# A minibinder for a Deinococcus N-acetyltransferase

The binder covers a mixed surface on a Deinococcus N-acetyltransferase: a loop with exposed proline and tryptophan, the polar helix that follows it, and a stretch near the C-terminus bearing arginines and prolines. In the 86-residue starting design, helix 3 lies against the polar helix, while helix 4 spans the other two regions. All structures and binding effects here are computed, and none has been checked by experiment.

Target sequence: MPERPAFPETLSTARLSLRVPTAADGPLMAPLINANLPHLRPWMPWAQVPLTAEQQSEHMAQAHDRFLRGEDVMYLIFKEERLIGSSGIHRIDWKVPMGDIGYWIDHTQQGHGYVSEVAAALTELALKPVAAGGLGFARIEIRCDARNDKSAAVARRLGYTQEARLKHNARDPQHPEHLRDTLVFARWP

Starting design: MSKEKKEKVDKIAEALVKYFKENGLIDENGKVPDDNVFKALAFLKEKQGFSQEEIVNILYRLKNLGYVKDFEDLMYEVLYLVKKSQ

Predicted starting complex, target first:
């Protein structure tokens, strides 16, 4: 079997620090999610009801286990010592290799370019050759609800190509009797 | 979620796990097919009157116990189940 590159436990950007979570982060993450539910609900199926610190600690512990196994990686986003969001590289198919980037940020931290900064760092990590310390992906994706103009703008700003608009690809989390479209953005070396 | 609601969620999730084990629905990787998870949650919602919050939290609990394959995809379908009558 080909050896998988290890995910870095931490990453830095110009203004932000990213790190893999542990179970200890649940008490920090749960209040942040719950303070942002109105802003997350339109896009995130997991954000429809309040979450507990215990649920998030278990989620973070499982994310840490997947990081250790090389399956995918979640990165908590810090501005100095303040947790402001979450991100990661998910749905990794190591046979290509490829995956997709997800992210969200505290609504009070929007408007500063932080999401673009994180997404750029994760794109670089994904596409950089293994020999240079990257993941060596042949392809990296950003997918979003076609109505999510902010997320689509991030992908376009970072030079992603829109390859598809998938009609009726998922349900609208807030109005589940309606289907919604998914935009597929991709980059490759 | 209140302590009482959490205890109810945990109790039901563990009852579902027992059901899955007894019926041979846990695969070699410790996962239950998404269709079987969905059917169990649909039964709770439609026949037992569980609330949206309860159903979503039971799914979260099953995921955190390690029994769910495709959590985000399954959550999309579960949201249809719980919100279509609202």
């Amino acid at each position: 079997m080909p050896e998988r590159p290890a995910f870095p436990e931490t990453l830095s950007t110009a203004r932000l620090s990213l790190r893999v979570p542990t179970a200890a982060d649940g008490p920090l993450m749960a209040p942040l999610i719950n303070a942002n539910l109105p802003h997350l609900r339109p896009w995130m199926p997991w954000a429809q009801v309040p979450l507990t610190a215990e649920q998030q600690s278990e989620h973070m512990a499982q994310a840490h286990d997947r990081f250790l196994r090389g399956e995918d990686v979640m990165y908590l986003i810090f501005k100095e010592e303040r947790l402001i969001g979450s991100s990661g590289i998910h749905r990794i198919d190591w046979k290509v290799p490829m995956g997709d980037i997800g992210y969200w940020i505290d609504h009070t931290q929007q408007g500063h370019g932080y999401v673009s900064e994180v997404a750029a760092a994760l794109t670089e990590l994904a596409l950089k050759p293994v020999a240079a310390g990257g993941l060596g992906f042949a392809r990296i994706e950003i997918r979003c609800d076609a109505r999510n103009d902010k997320s689509a703008a991030v992908a376009r700003r970072l030079g992603y190509t829109q390859e598809a608009r998938l009609k009726h690809n998922a349900r609208d989390p807030q109005h589940p009797e309606h289907l919604r479209d998914t935009l597929v953005f991709a980059r490759w070396p | 979620m209140s302590k009482e609601k959490k205890e109810k969620v945990d109790k039901i999730a563990e009852a579902l796990v027992k059901y899955f084990k007894e019926n041979g629905l846990i695969d070699e990787n410790g996962k239950v097919p998404d269709d079987n998870v969905f059917k169990a949650l649909a039964f709770l919602k439609e026949k037992q009157g569980f609330s949206q919050e309860e159903i979503v939290n039971i799914l979260y609990r099953l995921k955190n116990l390690g029994y769910v394959k495709d959590f985000e995809d399954l959550m999309y379908e579960v949201l249809y189940l719980v919100k279509k009558s609202q």

Each trial modifies the reference, the best design so far, and is compared with it. Substitutions carry forward only when a variant becomes the reference.

## Helices 3 and 4 and their margins

Trial 1, Q52R with K69R, gives a predicted gain and becomes the reference. Binder Gln52 only grazes target Val49, and Arg52 likewise brushes target Gln48 and Val49. Neither lysine nor arginine at binder position 69 makes a lasting contact, and binder Lys83 loses its hydrogen bonds to the target. The contacts do not explain the gain.

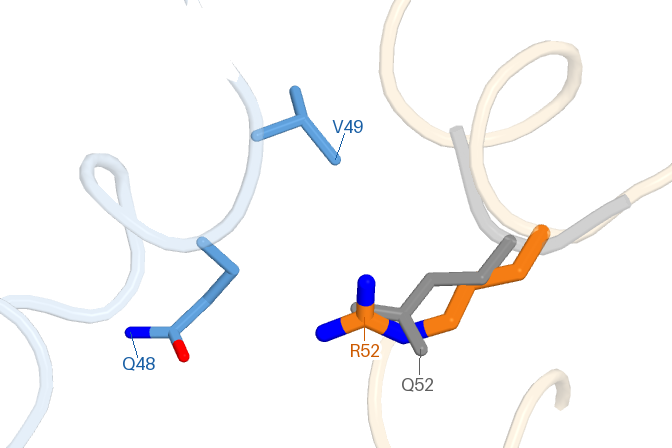
Q52R beside target Gln48 and Val49, with the old side chain in gray, the new one in orange and target residues in blue. In every panel, a dashed line is a polar contact in that particular model; some don't hold up in repeat predictions, and the text doesn't count them.

Trial 2 combines N57V, R61E, K63N and E77K and is strongly disfavored by the calculation. In the reference, binder Asn57 and Lys63 hydrogen-bond to target Gln55 and His59, while binder Arg61 and Glu77 form salt bridges with target Glu58 and Arg171. The variant cannot be placed reliably. Its charge reversals would turn those attractions into repulsions, a plausible but unisolated cause.

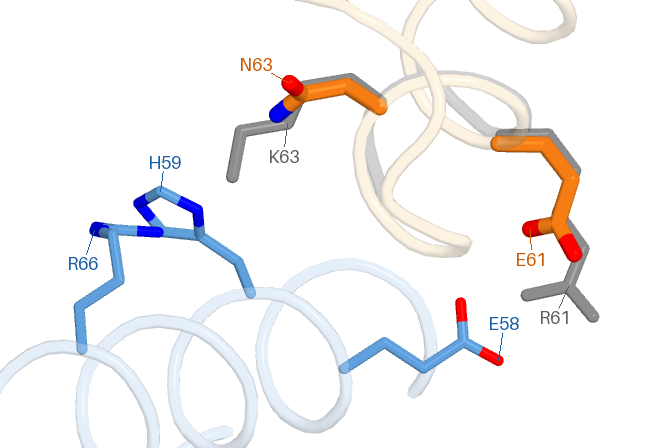
K63N and R61E overlaid on the reference pose, with target Glu58, His59 and Arg66.

In trial 3, N64K and E77Q produce a large predicted loss. Binder Asn64 normally rests against target Glu58 and hydrogen-bonds to the backbone of target Gln55, a close fit that the longer lysine may not reproduce. Binder Gln77 lacks the charge for a salt bridge with target Arg171. With no dependable model of this complex, both explanations are tentative.

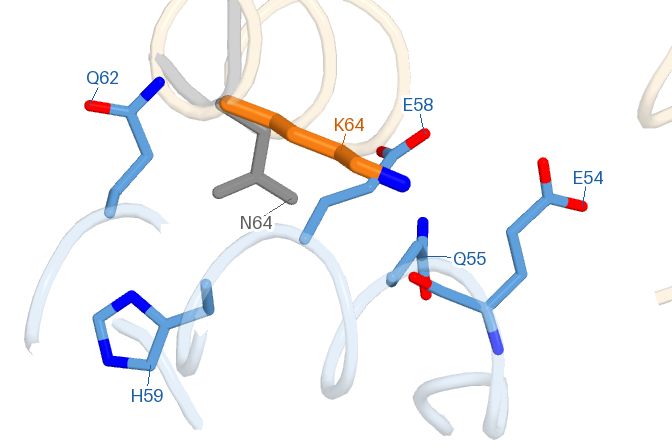
N64K overlaid on the reference pose, among target Glu54, Gln55, Glu58, His59 and Gln62.

Trial 4, with Y60V, R61G, E72I and Y80S, underperforms badly in silico. In the reference, binder Tyr60 lies against target Trp46 and Leu51, binder Glu72 against target Pro45, and binder Tyr80 against target Arg171, Pro176 and Glu177. The variant's binding mode is uncertain. Smaller residues in place of the tyrosines probably bury less surface, and glycine removes the charge facing target Glu58 and may loosen helix 3.

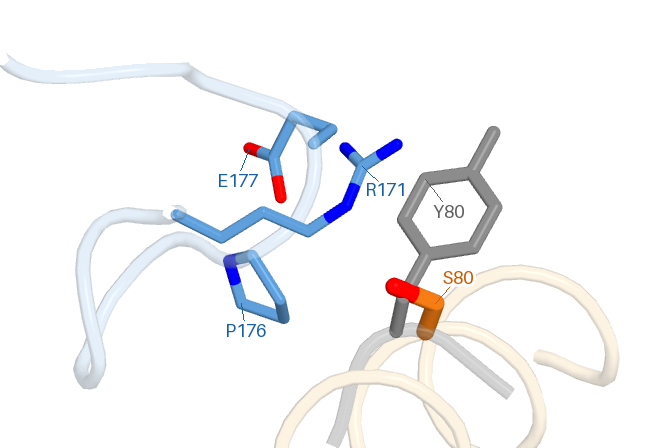
Y80S with target Arg171, Pro176 and Glu177.

Trial 5 pairs N57I with F71Y and is predicted to be neutral, so the reference stands. Binder Ile57 gives up the hydrogen bond to target Gln55, while binder Tyr71 sits against target Trp46 as phenylalanine does. Binder Tyr60 picks up contacts with target Gln55 and Gln56, which may offset both that bond and lost packing at the binder's N-terminus.

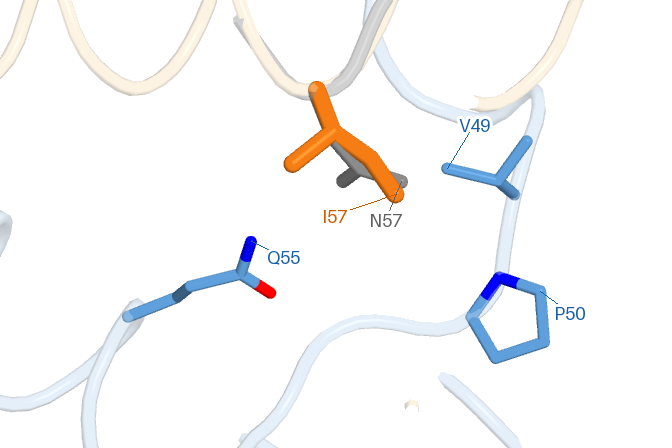
N57I near target Val49, Pro50 and Gln55.

For trial 6, K63Y and Y80L are computed to be highly unfavorable. They replace the binder lysine that hydrogen-bonds to target His59 and the ring that covers target Arg171, Pro176 and Glu177. No trustworthy arrangement emerges, and the loss cannot be assigned to either change.

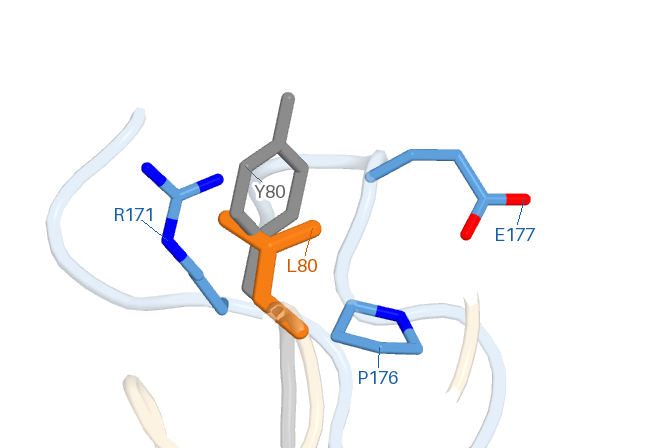
Y80L with target Arg171, Pro176 and Glu177.

## The supporting scaffold and the central helices

Trial 7, F38I with K45V, is favored by the calculation and becomes the reference. Both positions lie in binder helix 2 and have no persistent target contact before or after. Elsewhere, binder Tyr60 gains packing with target Gln55 and binder Lys63 a hydrogen bond to target Gln62, although the salt bridge to target Glu58 and some packing disappear. The benefit may be indirect, through how the helices sit together.

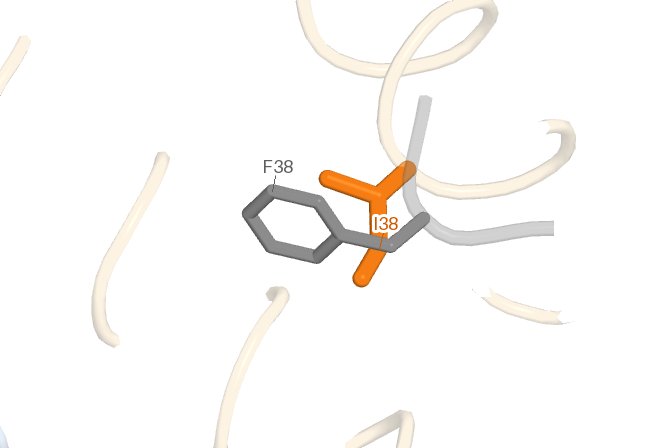
F38I, with no target residue near enough to show.

Trial 8 introduces K31Y, N36D, N57H and Y60N, for a large predicted loss. Binder positions 31 and 36 stay out of the interface, and binder His57 preserves the hydrogen bond to target Gln55. Binder Asn60, however, only skims target Leu51 and Gln55, where tyrosine packs, and loses the hydrogen bond to the backbone of target Trp46. The short side chain is a likely contributor, though it is not tested alone.

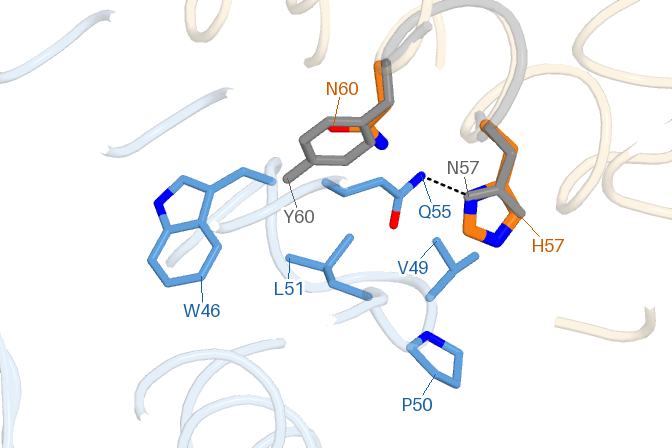
N57H and Y60N with target Trp46, Val49, Pro50, Leu51 and Gln55.

In trial 9, I38F, V45K, K63A and M75F are predicted to be strongly deleterious. Binder Ala63 cannot make lysine's hydrogen bonds to target His59 and Gln62. Binder Phe75 keeps methionine's contact with target Pro45 and also reaches target Trp46, but the added packing does not rescue the variant. Emptying position 63 and undoing trial 7 could both contribute.

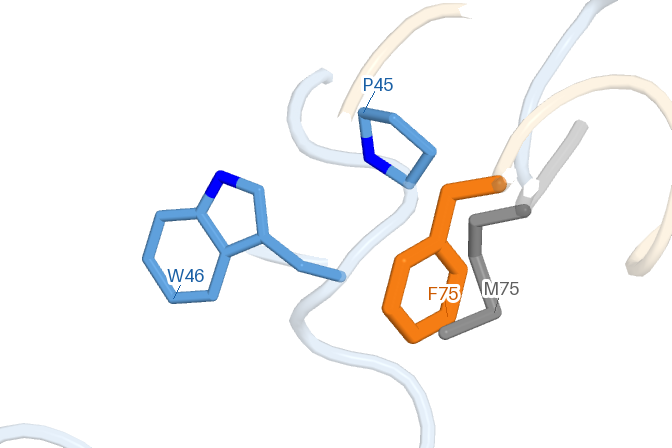
M75F beside target Pro45 and Trp46.

Trial 10, K5M with K31Y, outperforms the reference in silico and replaces it. Neither binder position, in helix 1 and a loop respectively, engages the target steadily in either design. Binder Asn64 regains its hydrogen bond to the backbone of target Gln55 and binder Leu79 reaches target Pro173, suggesting an indirect adjustment. K31Y also appears in trial 8, so a losing combination can contain an acceptable substitution.

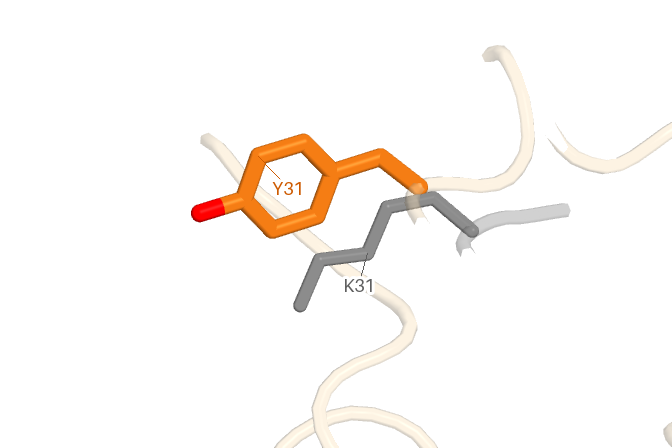
K31Y, with no target residue within drawing range.

## Helix 4 against the proline-bearing loops

Trial 11 makes Y76F and Y80L and is heavily disfavored by the calculation. Both binder positions keep their packing partners, but Phe76 lacks the hydroxyl that hydrogen-bonds to target Arg180, and binder Glu77 loses its salt bridge with target Arg171. The missing hydroxyl may matter, or leucine may cover the surface less well than a flat ring. Touching the same residues does not guarantee an equally good fit.

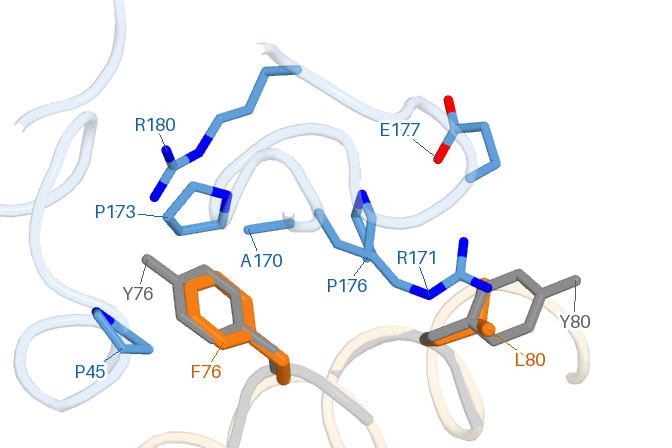
Y76F and Y80L with target Pro45, Arg171, Pro173, Pro176, Glu177 and Arg180.

In trial 12, E72Q and L74A give a predicted loss. Binder Gln72 still lies against target Pro45 and Trp46, and binder position 74 has no stable target contact as leucine or alanine. Binder Leu79 does lose touch with target Pro173. Either the removed charge or weaker support for helix 4 could be responsible.

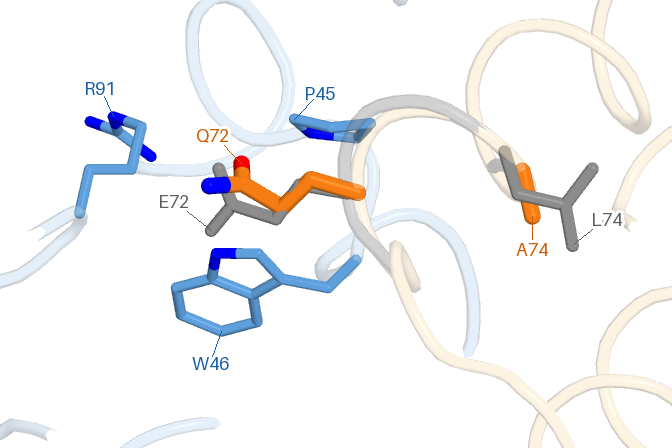
E72Q and L74A with target Pro45, Trp46 and Arg91.

## The polar helix and the binder's periphery

Trial 13 brings together N29R, Y60Q, R61K and K63F, is predicted to be beneficial, and becomes the reference. Binder Phe63 packs against target His59 in place of lysine's hydrogen bonds, while binder Gln60 leaves target Trp46 and Leu51 to hydrogen-bond with that same histidine. Binder Lys61 conserves the salt bridge to target Glu58. In the binder loop, Arg29 forms a new salt bridge with target Glu71 despite the nearby positive charge of target Arg69, and binder Tyr31 now packs and hydrogen-bonds with that glutamate too.

Histidine is both aromatic and polar, so a ring and an amide may suit it jointly. That could explain the contrast with K63Y in trial 6, but the accompanying substitutions differ and no single change earns the credit.

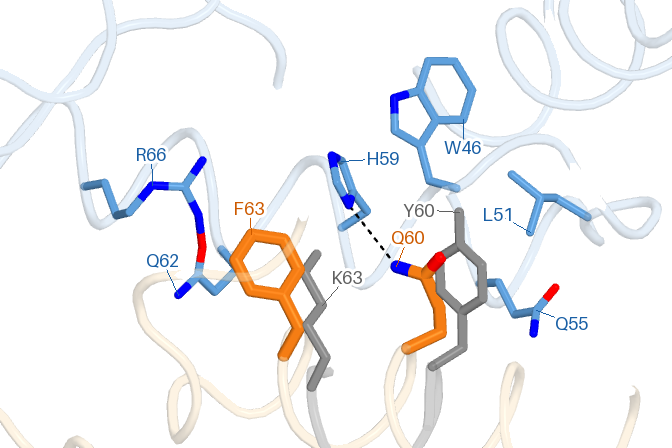
K63F and Y60Q with target Trp46, Leu51, Gln55, His59, Gln62 and Arg66.

Trial 14, N23K with Q86E, is computed to make no appreciable difference and is not retained. These binder positions, in helix 1 and at the C-terminus, make no lasting target contact in either form. Binder Lys83 adds packing with target Glu177, without evident benefit.

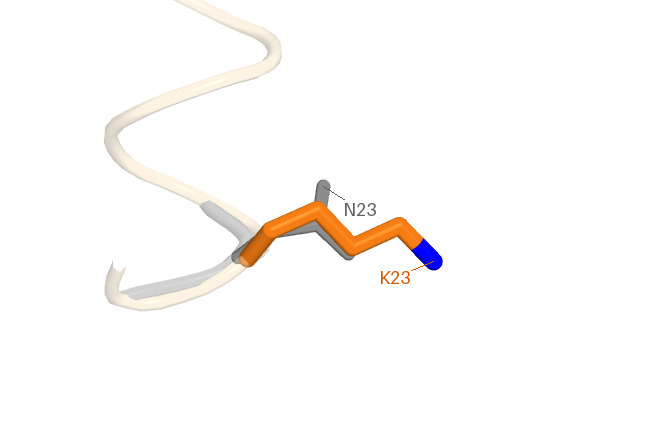
N23K, with no target residue close enough to appear.

## The contact face of helix 4

Trial 15, with E77D and Y80R, underperforms in silico. Binder Glu77 now only grazes target Arg171, and the shorter aspartate loses even that. Binder Arg80 still touches target Arg171 but places a positive charge beside it and abandons tyrosine's packing with target Pro176 and Glu177. These costs seem to outweigh gains elsewhere, including a salt bridge from binder Arg69 to target Glu71.

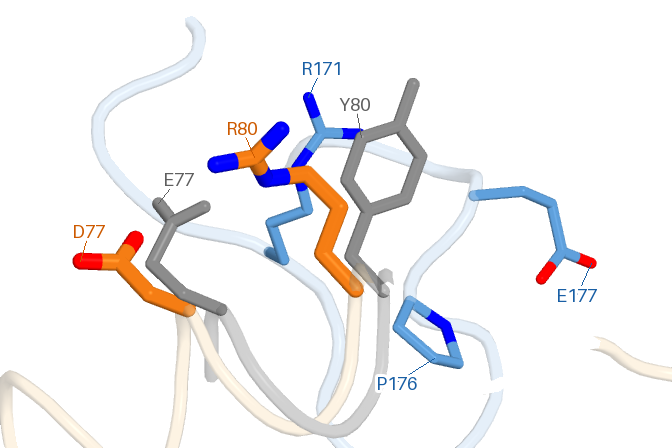
Y80R and E77D with target Arg171, Pro176 and Glu177.

Trial 16 combines F63I, E72Q, M75T and L79P and is computed to be very unfavorable. In the reference, binder Phe63 contacts target His59, and binder Glu72, Met75 and Leu79 all meet target Pro45, with the glutamate also hydrogen-bonding to target Trp46. The variant has no convincing placement. Proline probably distorts helix 4, and the other changes may further erode packing.

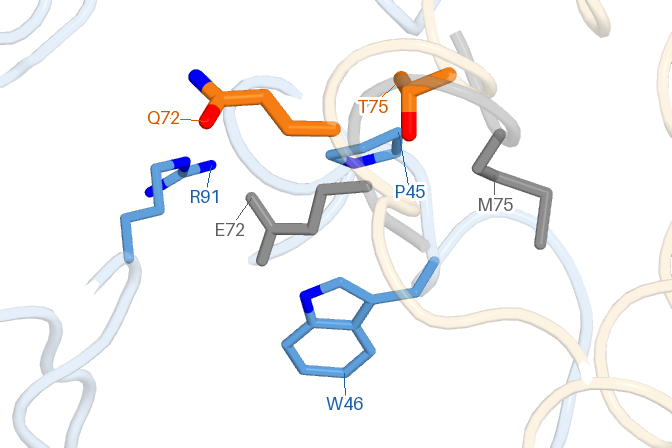
E72Q and M75T overlaid on the reference pose, near target Pro45, Trp46 and Arg91.

## The whole interface

The best design comes from trial 13 and far outperforms the start in silico, with a confidently modeled interface. It carries K5M, N29R, K31Y, F38I, K45V, Q52R, Y60Q, R61K, K63F and K69R.

Final design: MSKEMKEKVDKIAEALVKYFKENGLIDERGYVPDDNVIKALAFLVEKQGFSREEIVNILQKLFNLGYVRDFEDLMYEVLYLVKKSQ

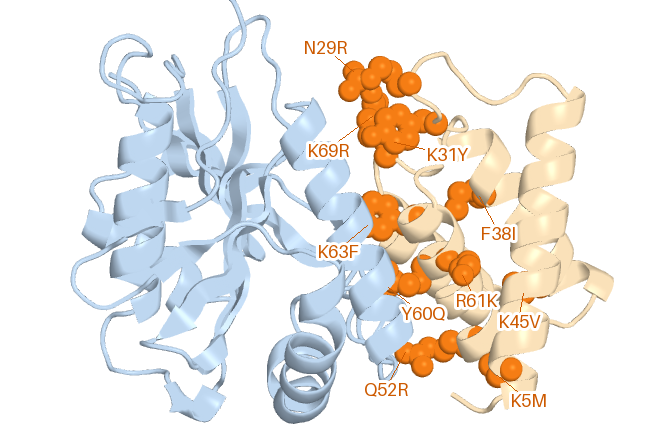
The final complex, with the target in pale blue, the binder in pale orange and side chains changed from the start as orange spheres.

The predictions favor keeping the original face of binder helix 4: an aromatic residue at 71 against target Trp46, binder Glu72, Met75 and Leu79 around target Pro45, and tyrosines at 76 and 80 over the target's C-terminal arginines and prolines. Every variant lacking binder Tyr80 loses ground, although each has other changes too.

On binder helix 3, they favor a positive residue at 61 opposite target Glu58, asparagine at 64, and glutamine at 60 together with phenylalanine at 63 around target His59. Binder position 57 appears more tolerant. Binder Arg29 and Tyr31 extend the modeled interface to target Glu71, and scaffold positions can help without touching the target.

The combinations to avoid, according to the predictions, are those that put like charges opposite target Glu58 or Arg171, leave short side chains at binder positions 60 or 63, strip the tyrosines from helix 4, or place a proline within it.